Reading mutations in a minibinder against an HxlR-family regulator

The target is an HxlR-family transcriptional regulator from Actinomycetes: MLARLGERWATLLVASLADGPRHHGDLRREHPQLTQKMLTQTLRGLERDGFVDRCVETTVVPARVRYSLTGLGRQLLSLQRTVYDWAEAHVDAIRSARQDFDTRVLRGERPSVIELNRVHRG

The starting binder, a 68-residue minibinder and the first baseline, is: SPPDEEDDRELMRAVLELLSAFLAARSREEKLEVLDEFERRLRGFPGSKPVERAISIVEAMKEEVRAQ

Folding the sequences together gives this model.
């Protein structure tokens, strides 16, 4: 329930930190769909679980908060990307199989029962 | 769906479910238990490049958690 919503925002914020540290205000502007409360709660959860380091910069007024990925956070990012890349590969494979089927039909070849069932489910 | 596509959909679901469980885990021991279960499930899938990569990442995650 709420854990799944937090998971969604957690994966989004981990991806936002992929290219280096980001200030809280930057993350807020990049994700206006997140309330201030939800952004703070998600980032504090990521910090508590060891995915993110939080740094308070007191050399400026007002003080700013900066977030960065830990080593564990970078491993979580890598896993997220692996899942995404895998999903992209399967979309392409489905598209290619449909094109091969259509080519065979145009040439008068009989499609197999398995290929017809695949199209039906698609 | 073809059997290979069904297995791939199940792998993606399993990865997302175990990621959710890992983010919900509160203690180091719970995190390691989640990662151990995740690895066992991954090893039950037919070998493939994404499965091998996921297993390697999970092993690295276990090392990171142990170092805390």
């Amino acid at each position: 329930m709420l854990a799944r919503l937090g998971e969604r925002w957690a994966t989004l914020l981990v991806a936002s930190l992929a290219d280096g540290p980001r200030h809280h205000g930057d993350l807020r502007r990049e994700h206006p769909q997140l309330t201030q409360k939800m952004l703070t709660q998600t980032l504090r959860g990521l910090e508590r679980d060891g995915f993110v380091d939080r740094c308070v910069e007191t050399t400026v007024v007002p003080a700013r908060v900066r977030y960065s990925l830990t080593g564990l956070g970078r491993q979580l990012l890598s896993l997220q990307r692996t899942v995404y890349d895998w999903a992209e590969a399967h979309v392409d494979a489905i598209r290619s199989a449909r094109q091969d089927f259509d080519t065979r039909v145009l040439r008068g070849e009989r499609p197999s029962v398995i290929e017809l069932n695949r199209v039906h489910r698609g | 769906s073809p059997p290979d596509e069904e297995d791939d959909r199940e792998l993606m679901r399993a990865v997302l479910e175990l990621l959710s469980a890992f983010l919900a885990a509160r203690s180091r021991e719970e995190k390691l238990e989640v990662l151990d279960e995740f690895e066992r499930r991954l090893r039950g899938f037919p070998g493939s490049k994404p499965v091998e990569r996921a297993i390697s990442i999970v092993e690295a995650m276990k090392e990171e958690v142990r170092a805390q």

All structures and binding effects here are computed, and none has been tested experimentally.

1. Binder L23 (helix 1) grazes target D49 and F51, while in helix 3, R53 rests on target T82 and I57 on Q75, S78 and L79. What is the likely effect of L23Y, R53K and I57M together? Likely a loss in binding. The candidate has no reliable pose, and no single mutation can be blamed.

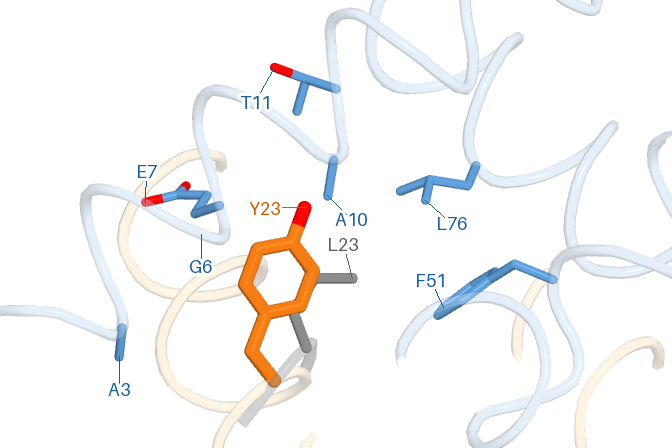
L23Y overlaid on the baseline pose near target E7, F51 and L76, with the old side chain gray, the new orange and target residues blue. In every panel, a dashed line is a polar contact in that particular model; the text follows the consensus of the predictions, so the two can differ.

2. Binder D8, in helix 1, hydrogen-bonds to target H90. What does D8F do to predicted affinity? It leaves it about unchanged. The ring lies against target V83, W86, A87 and I94, perhaps just repaying the lost hydrogen bond. The baseline keeps D8.

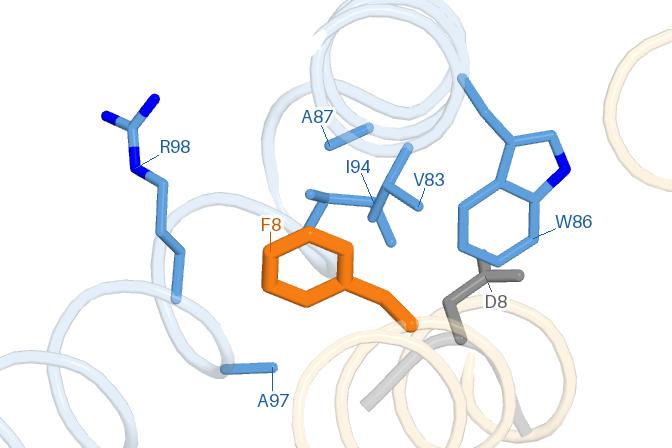
D8F near target V83, W86, A87 and I94, with the old binder overlaid on the new pose.

3. Binder D4 (loop) and R13 (helix 1) lack steady contacts, while D8 bonds to target H90. True or false: with D4E, D8F and R13E, predicted binding falls below the baseline. False; it improves. F8 meets target W86 and A87, E4 takes over the H90 hydrogen bond, and E13 has no steady partner. Since D8F alone is neutral, at least one glutamate probably helps. This candidate becomes the baseline.

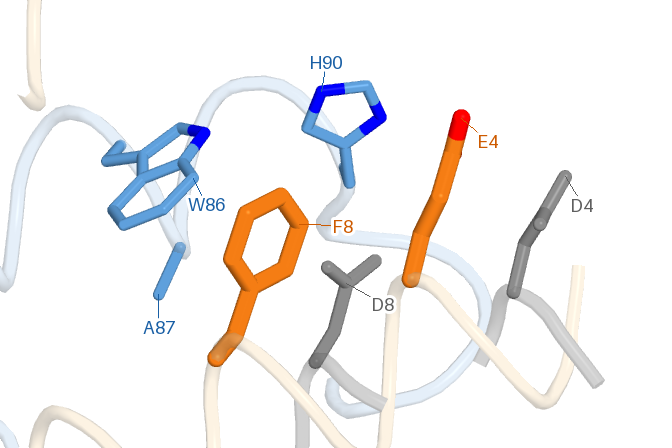
D8F and D4E beside target W86, A87 and H90.

4. Binder S20, in helix 1, hydrogen-bonds to target E7. In which direction does S20Y shift affinity? Downward; predicted affinity drops sharply, and no dependable pose emerges. Tyrosine is probably too bulky for the space serine occupies.

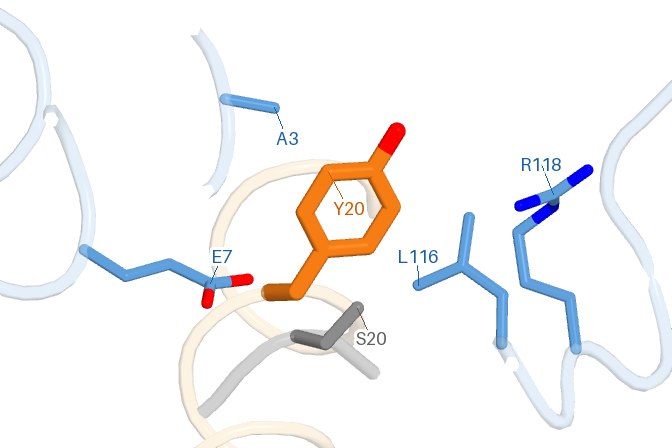
S20Y near target A3, E7, L116 and R118.

5. Binder F8 touches target W86 and A87, F38 (helix 2) touches L79, and I57 touches Q75, S78 and L79. Is the F8Y, F38E, I57A candidate affinity-enhancing, affinity-reducing or neutral? Strongly affinity-reducing, by prediction, with no trustworthy pose. Adding charge and removing bulk around target L79 could spoil hydrophobic packing, though the mutations are not separated.

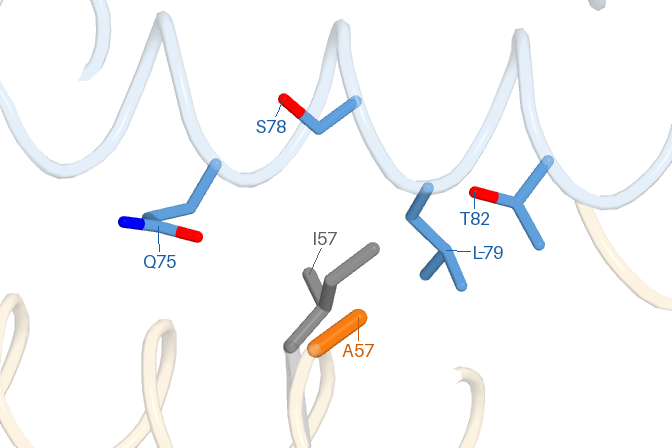
I57A overlaid on the baseline pose beside target Q75, S78, L79 and T82.

6. In binder helix 3, P50 rests on target W86, A54 brushes L79 and T82, and E64 lies against G71 and L72. What is the likely effect of P50F, A54S and E64H? Likely a large loss in binding. F50 adds target T82 and V83, S54 and H64 keep the old partners, and binder V65 loses target L72. These contacts do little to explain so large a drop.

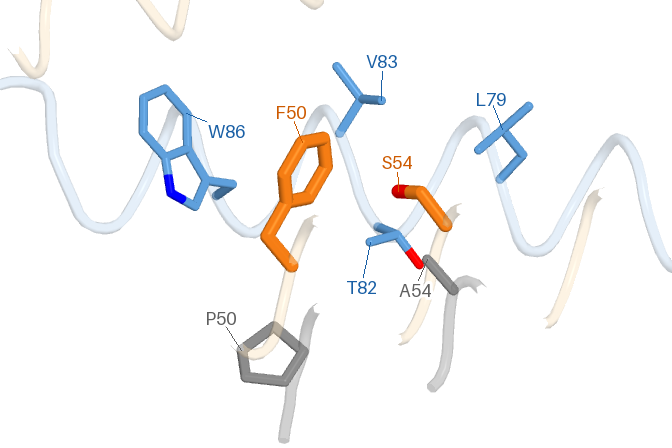
P50F and A54S beside target L79, T82, V83 and W86.

7. Binder L19, in helix 1, sits against target E7 and F51. What does L19M do to predicted affinity? It lowers it. Methionine meets target A10 and L76 instead, and binder F8 loses target W86. Leucine's shape may seat the helix better.

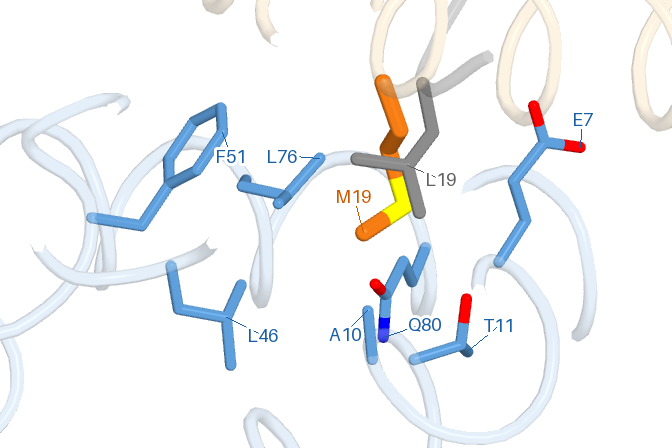
L19M among target E7, A10, F51 and L76.

8. Binder E64 lies against target G71 and L72. True or false: with E64V, predicted binding falls below the baseline. True, and by a wide margin, with no reliable pose. Valine is shorter, uncharged and less suited to a helix, any of which might matter.

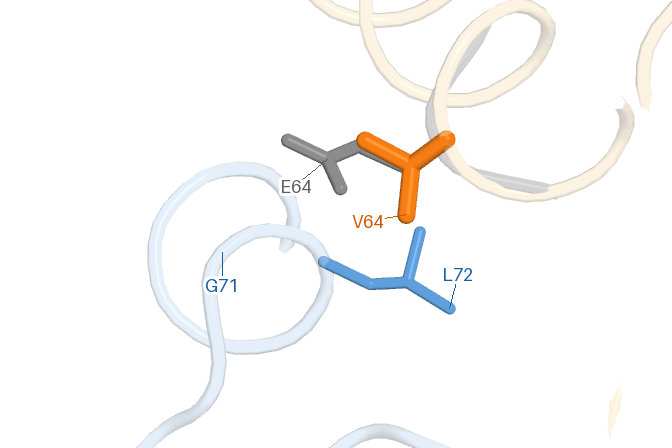
E64V overlaid on the baseline pose beside target G71 and L72.

9. Along binder helix 1, F8 touches target W86 and A87, L19 touches E7 and F51, and L23 touches D49. In which direction do F8D, L19A and L23A shift affinity? Downward; predicted affinity drops steeply, leaving no credible pose. Together they probably strip too much nonpolar surface from the helix.

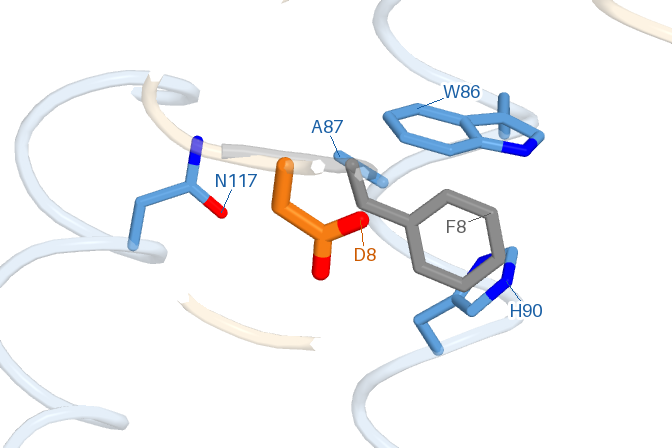
F8D near target W86, A87, H90 and N117.

10. Binder I57 nestles against target Q75, S78 and L79. Is I57V affinity-enhancing, affinity-reducing or neutral? Strongly affinity-reducing, by prediction. Valine keeps the same partners, so the contacts alone do not explain it, but a side chain one carbon smaller may fit loosely. The earlier candidates with methionine or alanine here also lose, though alongside other mutations.

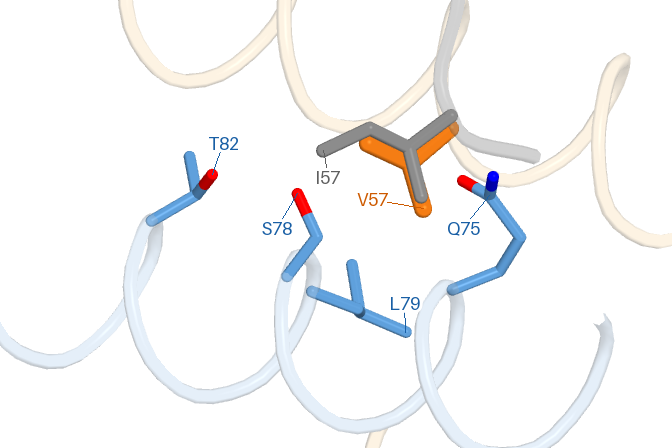
I57V beside target Q75, S78, L79 and T82.

11. Binder L19 contacts target E7 and F51. What is the likely effect of L19I? Likely a loss in binding. Isoleucine keeps target E7 but misses F51, and binder E4 loses its hydrogen bond to target H90. Methionine also misses F51, suggesting that shape matters here beyond hydrophobicity.

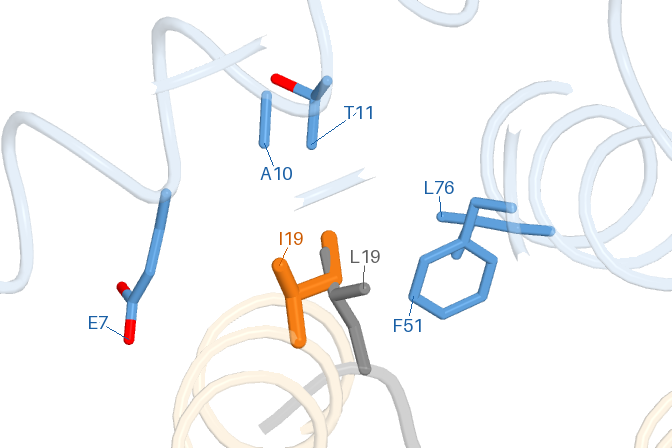
L19I near target E7, A10, F51 and L76.

12. Binder F8 touches target W86 and A87, E13 has no steady partner, and S20 bonds to target E7. What do F8T, E13K and S20G do to predicted affinity? They lower it. T8 retains only target A87, K13 finds no steady partner, and G20 makes a backbone hydrogen bond with target E7. Binder L23 gains a backbone bond with target R48, while binder E4 loses its bond to H90. The missing ring or the charge reversal could be responsible.

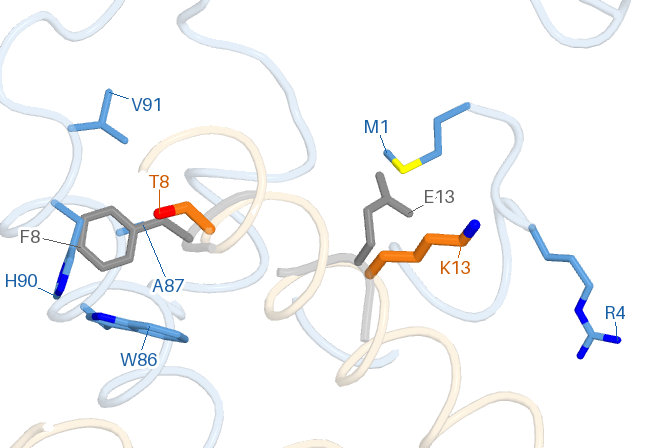
F8T and E13K with target R4, W86, A87 and H90.

13. Binder M12, in helix 1, leans on target V83. True or false: with M12E, predicted binding falls below the baseline. False; it improves. E12 only skims target R8 and V83, but binder L16 now meets target R4 and R8, and binder E17 meets R4. The negative charge may draw the helix toward these arginines. M12E joins the baseline.

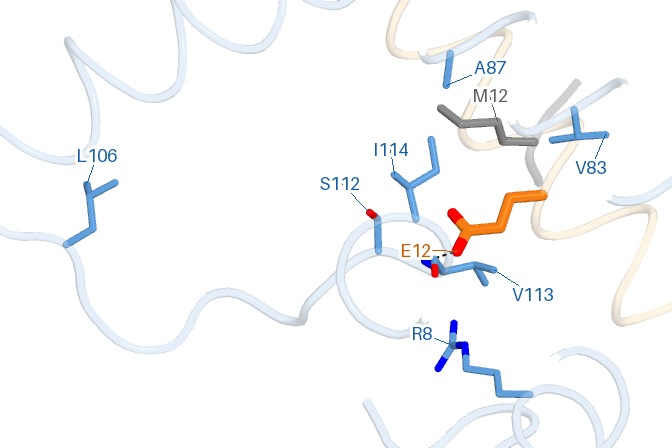
M12E near target R8, V83 and A87.

14. Binder L23 now grazes target G45 and D49. In which direction does L23H shift affinity? Upward; predicted affinity rises. H23 rests on target D49, hydrogen-bonds to it and makes a backbone hydrogen bond with R48. Binder F22 also gains target L72, and binder M61 gains L76. This polar patch probably suits a side chain that can hydrogen-bond. L23H joins the baseline.

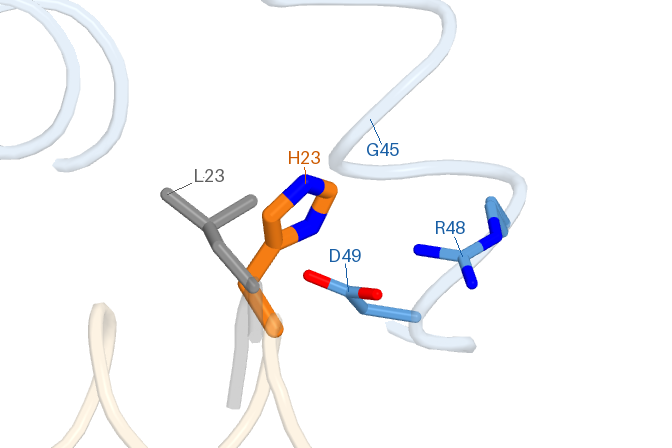
L23H beside target G45, R48 and D49.

15. Binder V15 (helix 1) touches target V83, S20 bonds to target E7, and binder K49 (helix 3) has no steady contact. Is the V15I, S20G, K49E candidate affinity-enhancing, affinity-reducing or neutral? Roughly neutral, by prediction, so the baseline stays. I15 keeps target V83, G20 only brushes E7, binder E49 stays unpaired, and binder L11 loses target W86. Serine's hydrogen bond seems dispensable, unless another mutation compensates.

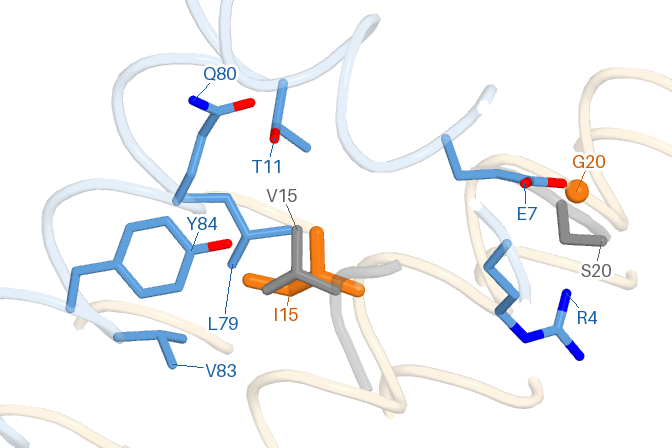
V15I and S20G near target E7, L79, Q80 and V83.

16. Binder P50 rests on target W86. What is the likely effect of P50M? Likely no real change, so proline stays. Methionine adds target T82, and binder E12 forms a salt bridge with target R8. As with phenylalanine at this position, extra contacts do not ensure a predicted gain.

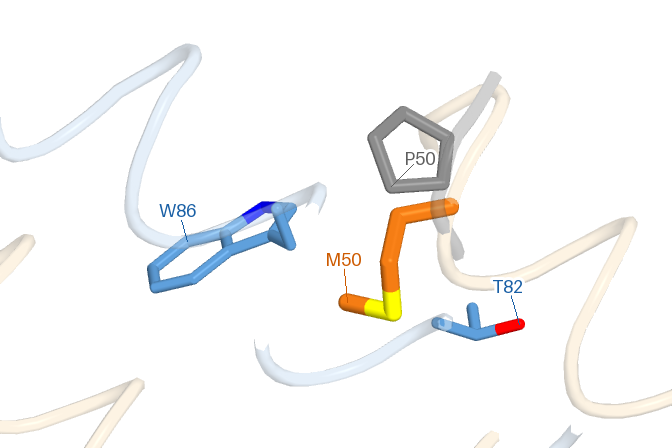
P50M beside target T82 and W86.

17. Binder D7 (helix 1) and K49 lack steady contacts, while F22 (helix 1) touches target F51 and L72. What do D7T, F22M and K49E do to predicted affinity? They leave it about unchanged and are not kept. T7 grazes target W86, M22 retains only F51, and binder E49 stays unpaired. A new salt bridge from binder E12 to target R8 may offset the lost packing.

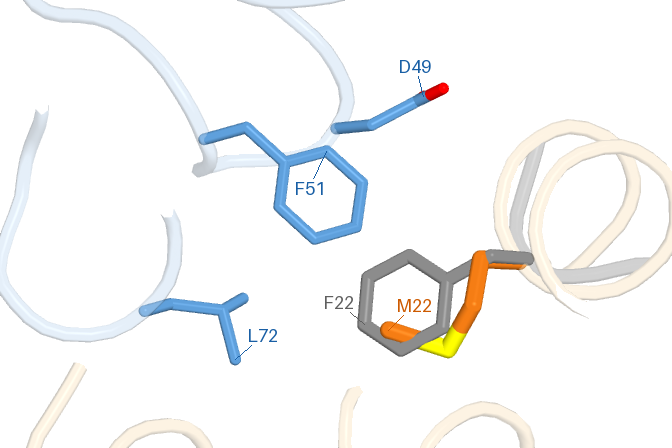
F22M near target D49, F51 and L72.

18. In binder helix 1, R9 sits near the like charge of target R121, L18 brushes target L79, and F22 touches F51 and L72. True or false: with R9Y, L18F and F22L, predicted binding falls below the baseline. True. Y9 has no steady partner, F18 presses on target L79, and L22 retains only F51. Binder E17 loses target R4, and binder L19 loses target F51. Altered packing may outweigh any relief from repulsion.

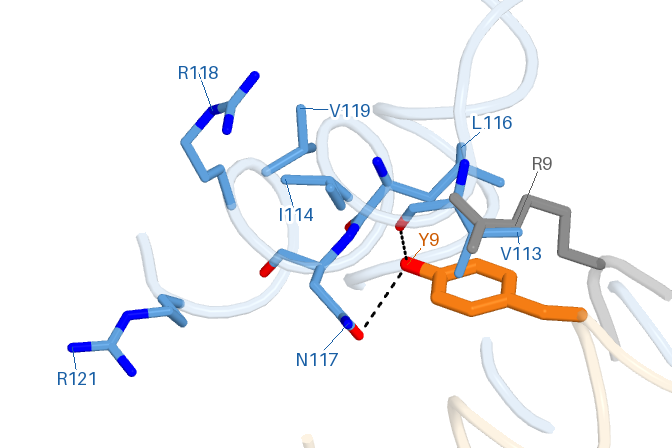
R9Y near target V113, L116, R118 and R121.

The best design is candidate 14, which carries D4E, D8F, M12E, R13E and L23H and is predicted to bind far better than the start: SPPEEEDFRELEEAVLELLSAFHAARSREEKLEVLDEFERRLRGFPGSKPVERAISIVEAMKEEVRAQ

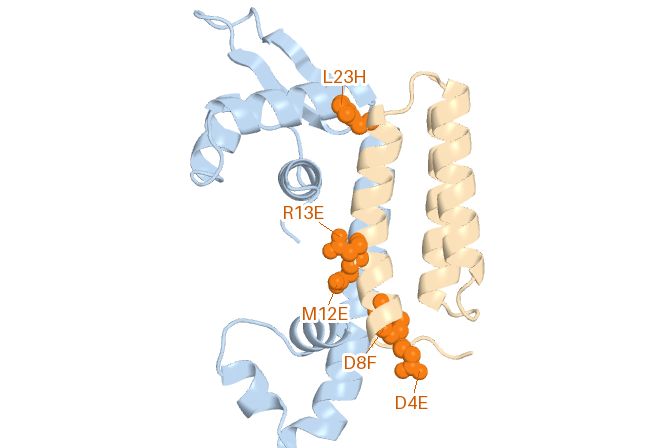
The final complex, with the target pale blue, the binder pale orange and side chains that differ from the start as orange spheres.

The predictions favor a closely fitted nonpolar center: binder I57 and F38 against target L79, L19 and F22 against target F51, and M61 and V65 against target L72. Binder F8, L11 and P50 surround target W86, although F8 alone brings no gain.

Around that center, they favor polar and acidic side chains. Binder H23 hydrogen-bonds to target D49, and glutamate suits position 12, near target R8. In the final model, binder E13 makes the salt bridge to R8, while E12 lies against target Y84 and A87 and E4 shows no steady contact. Position 20, facing target E7, appears to need a small residue, and E64 is best retained beside target G71 and L72.

The predictions argue against shrinking I57, bulk at position 20, valine at 64, and even conservative replacements of L19.